# Fitting a nanobody to a DNA glycosylase

How does a binder cover a surface where charged and oily side chains lie close together? Burying a nonpolar group is usually favourable, but burying a charge costs its bonds to water, and a partner has to repay that cost. This is the problem posed by a site, built largely from loops, on a putative 3-methyladenine DNA glycosylase from Sphingobacteriaceae.

Target sequence: MLDQLEHAKLPDGFYLREDVLLIARELLGKKLCTDVDGLFSSGIIVEVEAYMGPEDRGSHAYNNKRTNRNEVMYARGGVVYMYICYGIHDMLNIVTGAEGSSHAILIRALQPADGIPIMQSRRGITDLKKLCKGPGALAKAMGLVKLHNGISLQSDKIWIEENKDVSPENVVETARVGMNFEGIYKSIPWRFYIKGNPYISKK

Starting nanobody (VHH): QLQLVESGGGLVQAGGSMRLSCAASGSISGDVMGWHRQAPGKQRELVAAIKDEKGYYDDSVKGRFTISRDNTKNTVYLQMNSLKVEDTAVYYCARLGYSWSNKEYWGQGTQVTVSS

The structures and outcomes here all come from a computational model, so they are plausible predictions that no experiment has checked. Numbering runs sequentially along each chain and follows no antibody scheme. Every mutation is in the binder, and each candidate is compared with the reference, the best design so far. The first reference is the starting nanobody, which the model cannot place reliably on the target.

## The binder's CDR loops

Q: We begin in CDR3, the third of the binding loops, with no contacts to guide us. After G97L/Y98N/N102A, does the binder attach better than before?

A: No, it is predicted to attach less well. The candidate loses a flexible glycine, an aromatic ring and an amide at their original positions, but without a dependable pose we cannot tell which matters.

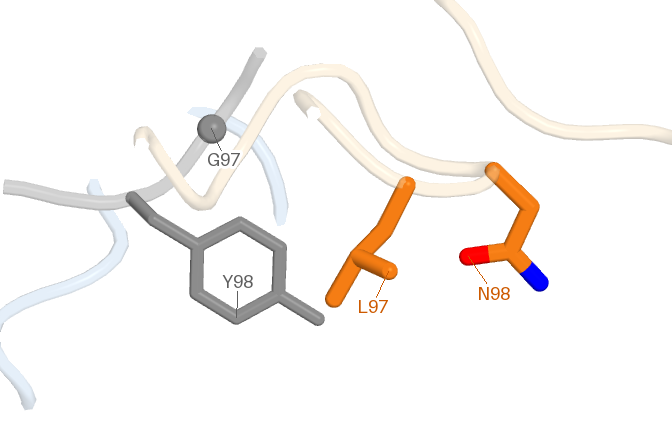
Y98N and G97L are overlaid with old side chains in gray and new ones in orange, while target residues, blue when shown, are too distant to draw. The close-ups each come from a single predicted structure, whose polar contacts are dashed; the description keeps to bonds found in a majority of the models.

Q: G55, in CDR2, has no known partner on the target. In your view, does G55A make the binder stick better?

A: No, it makes predicted binding worse. Alanine allows fewer backbone shapes than glycine, which might trouble the loop, though there are no reliable contacts to support that idea.

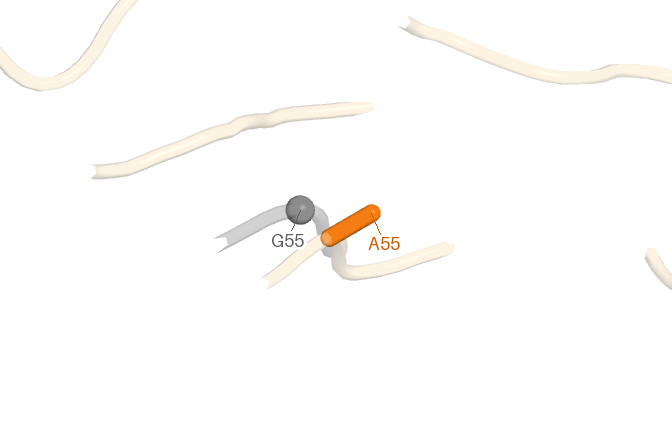
G55A is shown with no target residue near enough to draw.

Q: Y57 also lies in CDR2, its contacts equally uncertain. Is the Y57H candidate a stronger binder than the reference, or a weaker one?

A: A weaker one, by prediction. Histidine offers a smaller, more polar ring, but the placement remains unresolved and so does the cause.

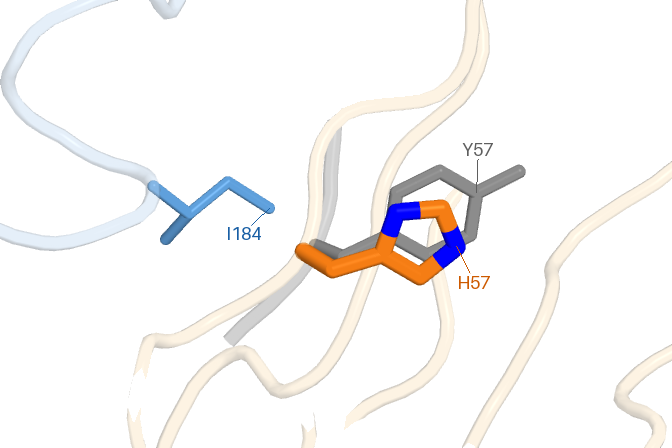
Y57H is shown with target I184.

Q: V32I/Y56F/G97D changes CDR1, CDR2 and CDR3 respectively, at residues without established contacts. Would you keep it or drop it?

A: Drop it; modelled binding suffers. The first two mutations are conservative, while the third adds a charge. It is tempting to blame the aspartate, but this candidate neither isolates it nor settles on the target.

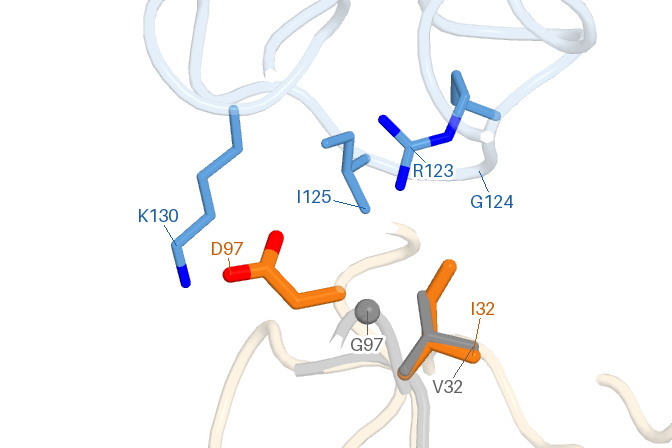
An overlay shows G97D and V32I with target R123, G124, I125 and K130.

Q: Y56V/Y57L/S101G replaces two CDR2 rings and a CDR3 serine, none with a defined partner. How would you characterise its impact on the bound state?

A: The bound state is predicted to be destabilised. No trustworthy structure emerges to explain why.

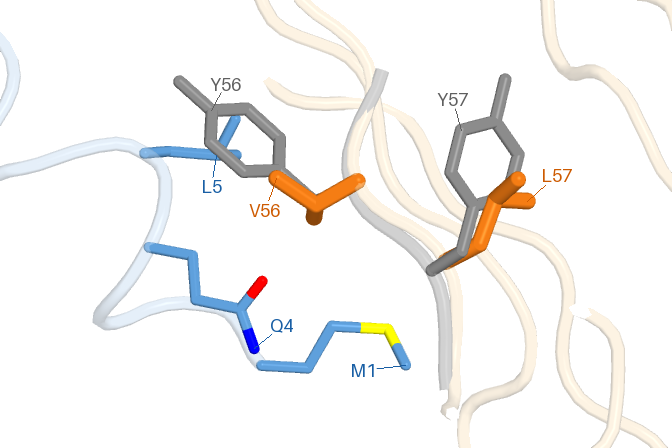
An overlay shows Y56V and Y57L with target M1, Q4 and L5.

Q: We cannot yet say what S99 in CDR3 touches. Does the binder attach better after S99N?

A: No, predicted attachment is about as before. Exchanging one small polar side chain for another leaves the pose uncertain, and the starting design remains the reference.

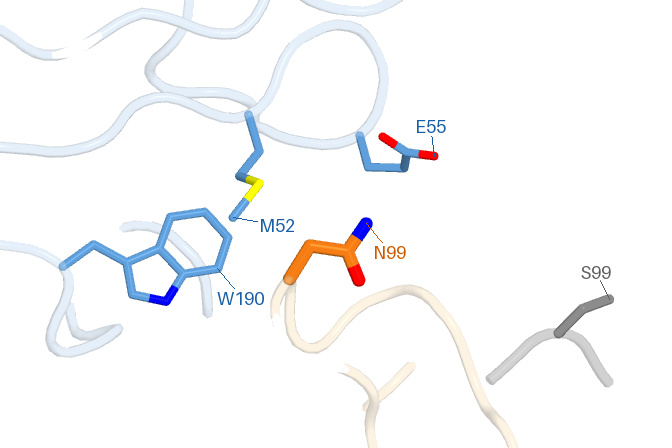
An overlay shows S99N with target M52, E55 and W190.

Q: V32M/K51H/G97N alters a residue in each of CDR1, CDR2 and CDR3, again without known contacts. Do you think it makes the binder stick better?

A: Yes, it improves predicted binding, and this candidate becomes the reference. We now have a pose to read. Binder M32 rests against target I188, P189 and W190, a nonpolar patch that should suit a flexible, oily methionine. Binder H51 hydrogen bonds to target E173 and also meets P189. Binder N97 lies against target D19 and hydrogen bonds to it, while its backbone bonds to that of target V20. Because the mutations arrive together, none can claim the gain alone.

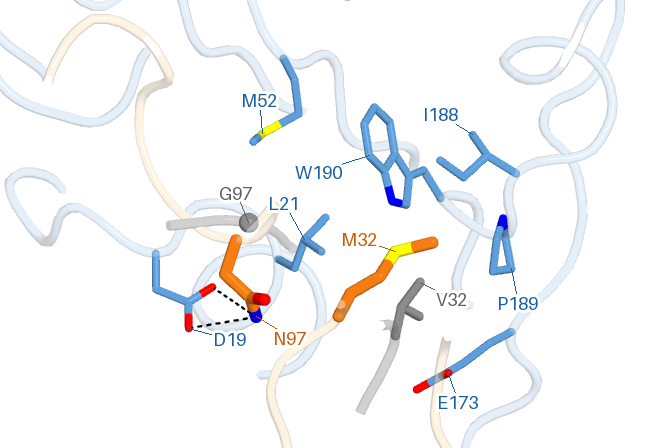
G97N and V32M are shown with target D19, L21, M52, E173, I188, P189 and W190.

## CDR3 beside target D19 and V20

Q: N97G removes the side chain that bonds to target D19, at the position whose backbone meets target V20. Does that give a stronger binder or a weaker one?

A: A stronger binder, the model predicts, so glycine returns in the new reference. The backbone bond to target V20 survives, and binder Y98 now hydrogen bonds to target D19. Glycine probably lets the loop sit more comfortably while its neighbour takes over the polar task. Notice that a successful combination can contain a mutation that it does better without.

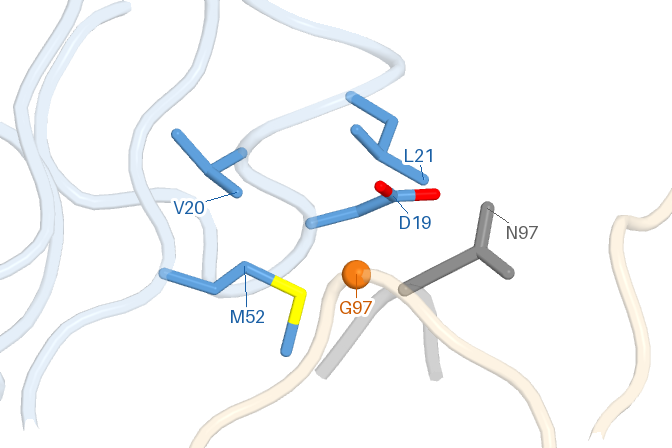
N97G is shown with target D19, V20, L21 and M52.

Q: Binder G97 holds target V20 backbone to backbone, near the target's acidic E18 and D19. Would you keep G97R or drop it?

A: Drop it; predicted binding suffers greatly, and the pose is no longer dependable. A positive charge looks attractive near those acids, but the close backbone approach likely leaves too little room for arginine, or needs a shape that glycine adopts more easily.

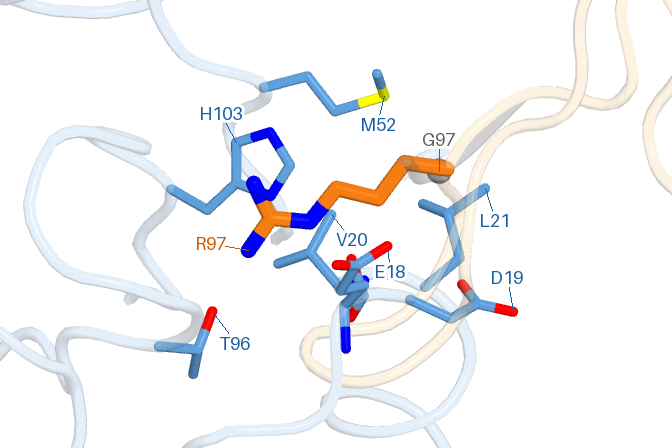
G97R is laid onto the reference pose among target E18, D19, V20, L21, M52, T96 and H103.

## The nonpolar patch and its acidic neighbours

Q: Binder M32 covers target I188, P189 and W190, binder Y56 lies on target I184, S187 and P189, and binder Y98 meets target E18 and bonds to D19. What does M32L/Y56I/Y98A do to the bound state?

A: It is strongly destabilised in the model, which can no longer position the binder. All the new residues are nonpolar, so oiliness alone seems insufficient. Altered shape or the lost tyrosine hydrogen bond could each contribute.

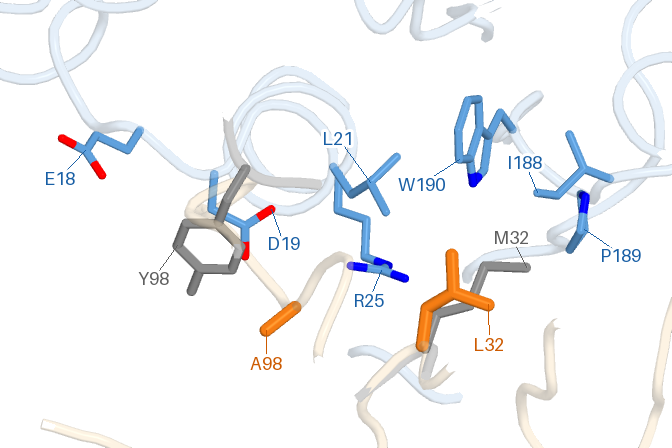
M32L and Y98A are laid onto the reference pose with target E18, D19, L21, R25, I188, P189 and W190.

Q: In CDR2, D58 grazes target G183 and I184. In CDR3, S99 brushes target E18, S101 and H103, while Y105 leans on target E18 and hydrogen bonds to it. Does the binder attach better after D58G/S99G/Y105K?

A: No, it is predicted to attach far less well, with no clear placement. Removing the tyrosine may cost its hold on target E18, and the new glycines may loosen the loops. We cannot separate these effects.

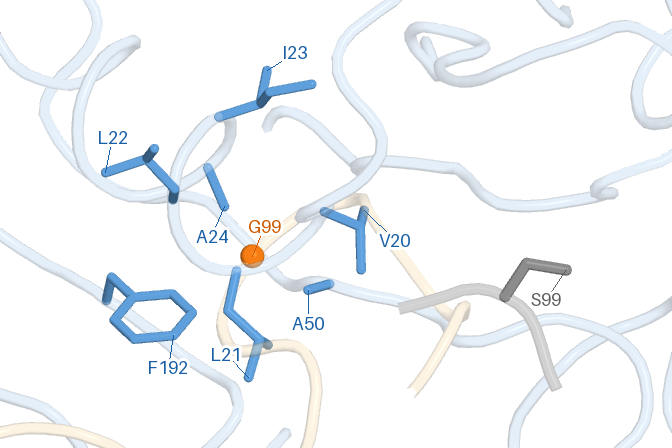
S99G is laid onto the reference pose with target V20, L21, L22, I23, A24, A50 and F192.

Q: Binder H51 and Y105 hydrogen bond to target E173 and E18 respectively, and binder Y56 rests on target I184, S187 and P189. Would you expect H51N/Y56R/Y105F to make the binder stick better?

A: No, it makes computed binding much worse, and the pose becomes uncertain. Arginine brings a charge to a largely nonpolar patch, phenylalanine lacks tyrosine's hydroxyl, and asparagine may not reach target E173. Any of these might be responsible.

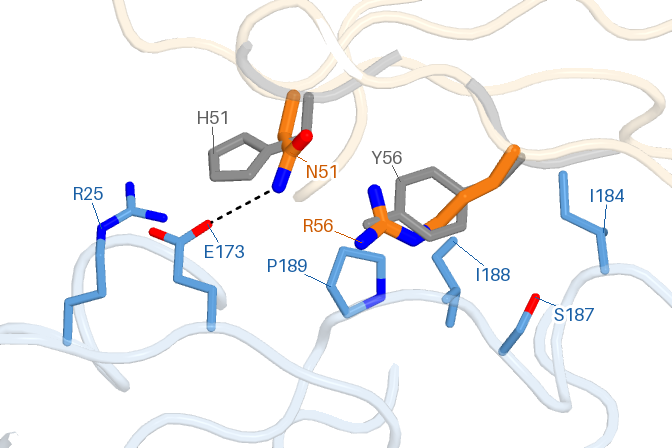
Y56R and H51N are shown with target R25, E173, I184, S187, I188 and P189.

Q: S29 in CDR1 has no lasting target contact, binder H51 bonds to target E173, and binder D58 only skims target G183 and I184. Is S29I/H51K/D58E a stronger binder than the reference, or a weaker one?

A: A far stronger binder by prediction, and it becomes the reference. The restored K51 forms a salt bridge with target E173, although it also sits near the positive target R25. Binder E58 lies against target I184 and hydrogen bonds to its backbone, plausibly because glutamate reaches one carbon farther than aspartate. Binder Y56 gains contact with target I188, while binder I29 still has no steady partner. The contacts point towards positions 51 and 58, but neither mutation is tested alone.

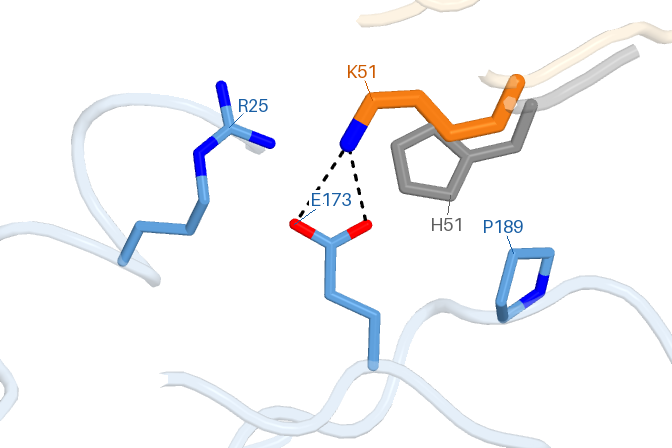
H51K is shown with target R25, E173 and P189.

## The CDR2 tyrosines and CDR3

Q: Binder Y56 now spans target I184, S187, I188 and P189. Binder G97 bonds to the backbone of target V20, and binder S99 lightly meets target E18, S101 and H103. Would you keep Y56Q/G97Y/S99E or drop it?

A: Drop it; expected binding suffers badly, and no reliable pose remains. Possible causes include losing the ring at 56, crowding position 97, and placing a new acid near target E18.

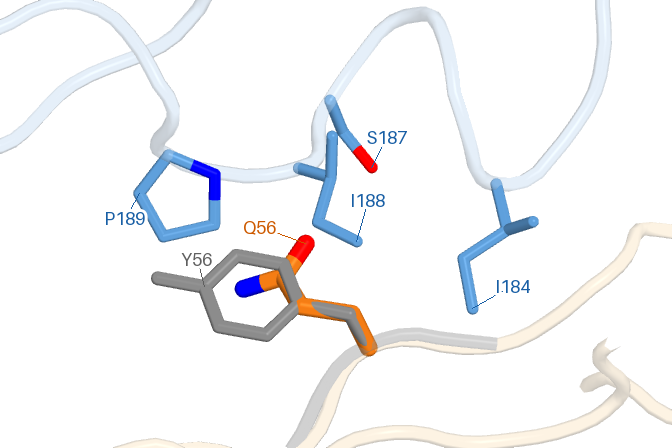
Y56Q is laid onto the reference pose with target I184, S187, I188 and P189.

Q: Binder Y57 just reaches target I184, L96 in CDR3 sits against target W190, and binder G97 pairs with the backbone of target V20. How does Y57A/L96I/G97I affect the bound state?

A: The modelled bound state is greatly destabilised and loses its definition. Isoleucine branches right beside the backbone, so two in a row could distort the approach to target V20. That fits the earlier preference for glycine at 97, though the lost ring at 57 may matter too.

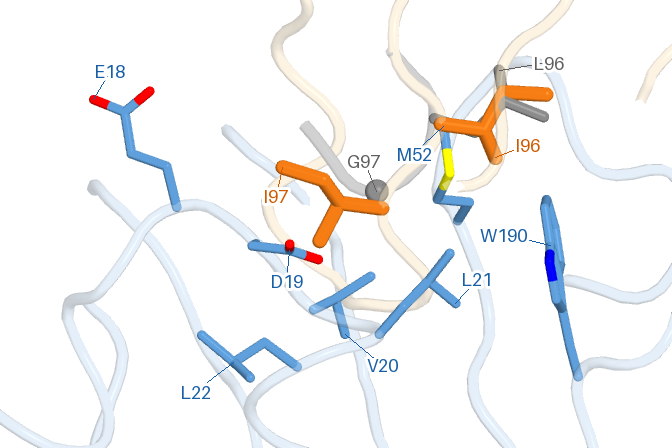
G97I and L96I are laid onto the reference pose with target E18, D19, V20, L21, L22, M52 and W190.

Q: Binder Y56 lies across target I184, S187, I188 and P189. Does the binder attach better after Y56L alone?

A: No, predicted attachment is far weaker. Leucine still meets target I184, I188 and P189, but no longer S187. That modest change in contacts hardly explains so large a loss. Tyrosine's broad, flat ring and polar tip probably fit this surface in a way that a smaller, branched side chain cannot.

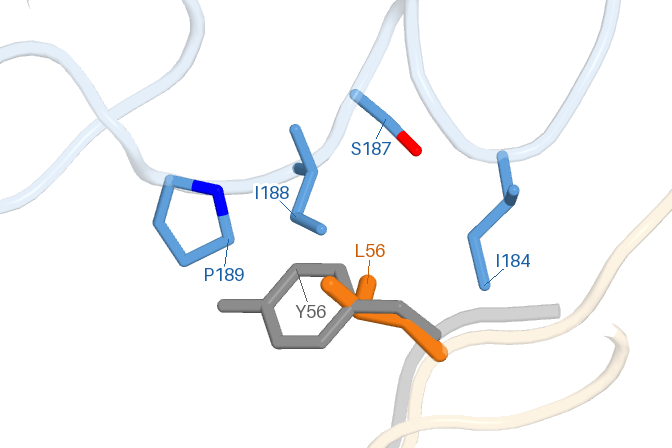
Y56L is shown with target I184, S187, I188 and P189.

## The whole interface

The best design overall is the reference produced by S29I/H51K/D58E. With positions 51 and 97 back at their original residues, it differs from the start only by S29I/V32M/D58E. It is predicted to bind far better than the start, and its interface is modelled with confidence.

Final sequence: QLQLVESGGGLVQAGGSMRLSCAASGSIIGDMMGWHRQAPGKQRELVAAIKDEKGYYEDSVKGRFTISRDNTKNTVYLQMNSLKVEDTAVYYCARLGYSWSNKEYWGQGTQVTVSS

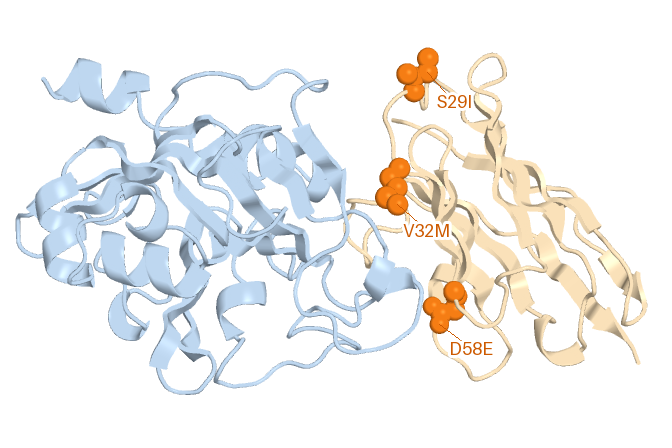
The final complex shows the target in pale blue, the binder in pale orange, and side chains that differ from the start as orange spheres.

So what does this target want? On its nonpolar patch, the predictions favor well-shaped hydrophobic cover: binder M32 over target I188, P189 and W190, binder L96 against target W190, and binder Y56 across target I184 and S187 to P189. Of these, only the tyrosine is supported by a single mutation.

Beside that patch, they favor polar side chains with enough reach: lysine at binder position 51 for target E173, and glutamate at 58 for the backbone of target I184. In CDR3 they favor glycine at 97, bonded to the backbone of target V20.

Other modelled contacts complete the interface. Binder Y98 rests on target E18 and D19, binder N102 bonds to target E18, and binder W100 covers target P54 and E55. From the framework, H36 and Q43 hydrogen bond to target E55 and N63 respectively, and L46 meets target I184 and Y185. Like charges remain close, with binder K51 near target R25 and binder D59 near target E182, at an unknown cost.

Above all, the predictions argue against adding a side chain at binder position 97, even one that offers a hydrogen bond or a complementary charge, and against trading the tyrosine at 56 for a smaller aliphatic residue.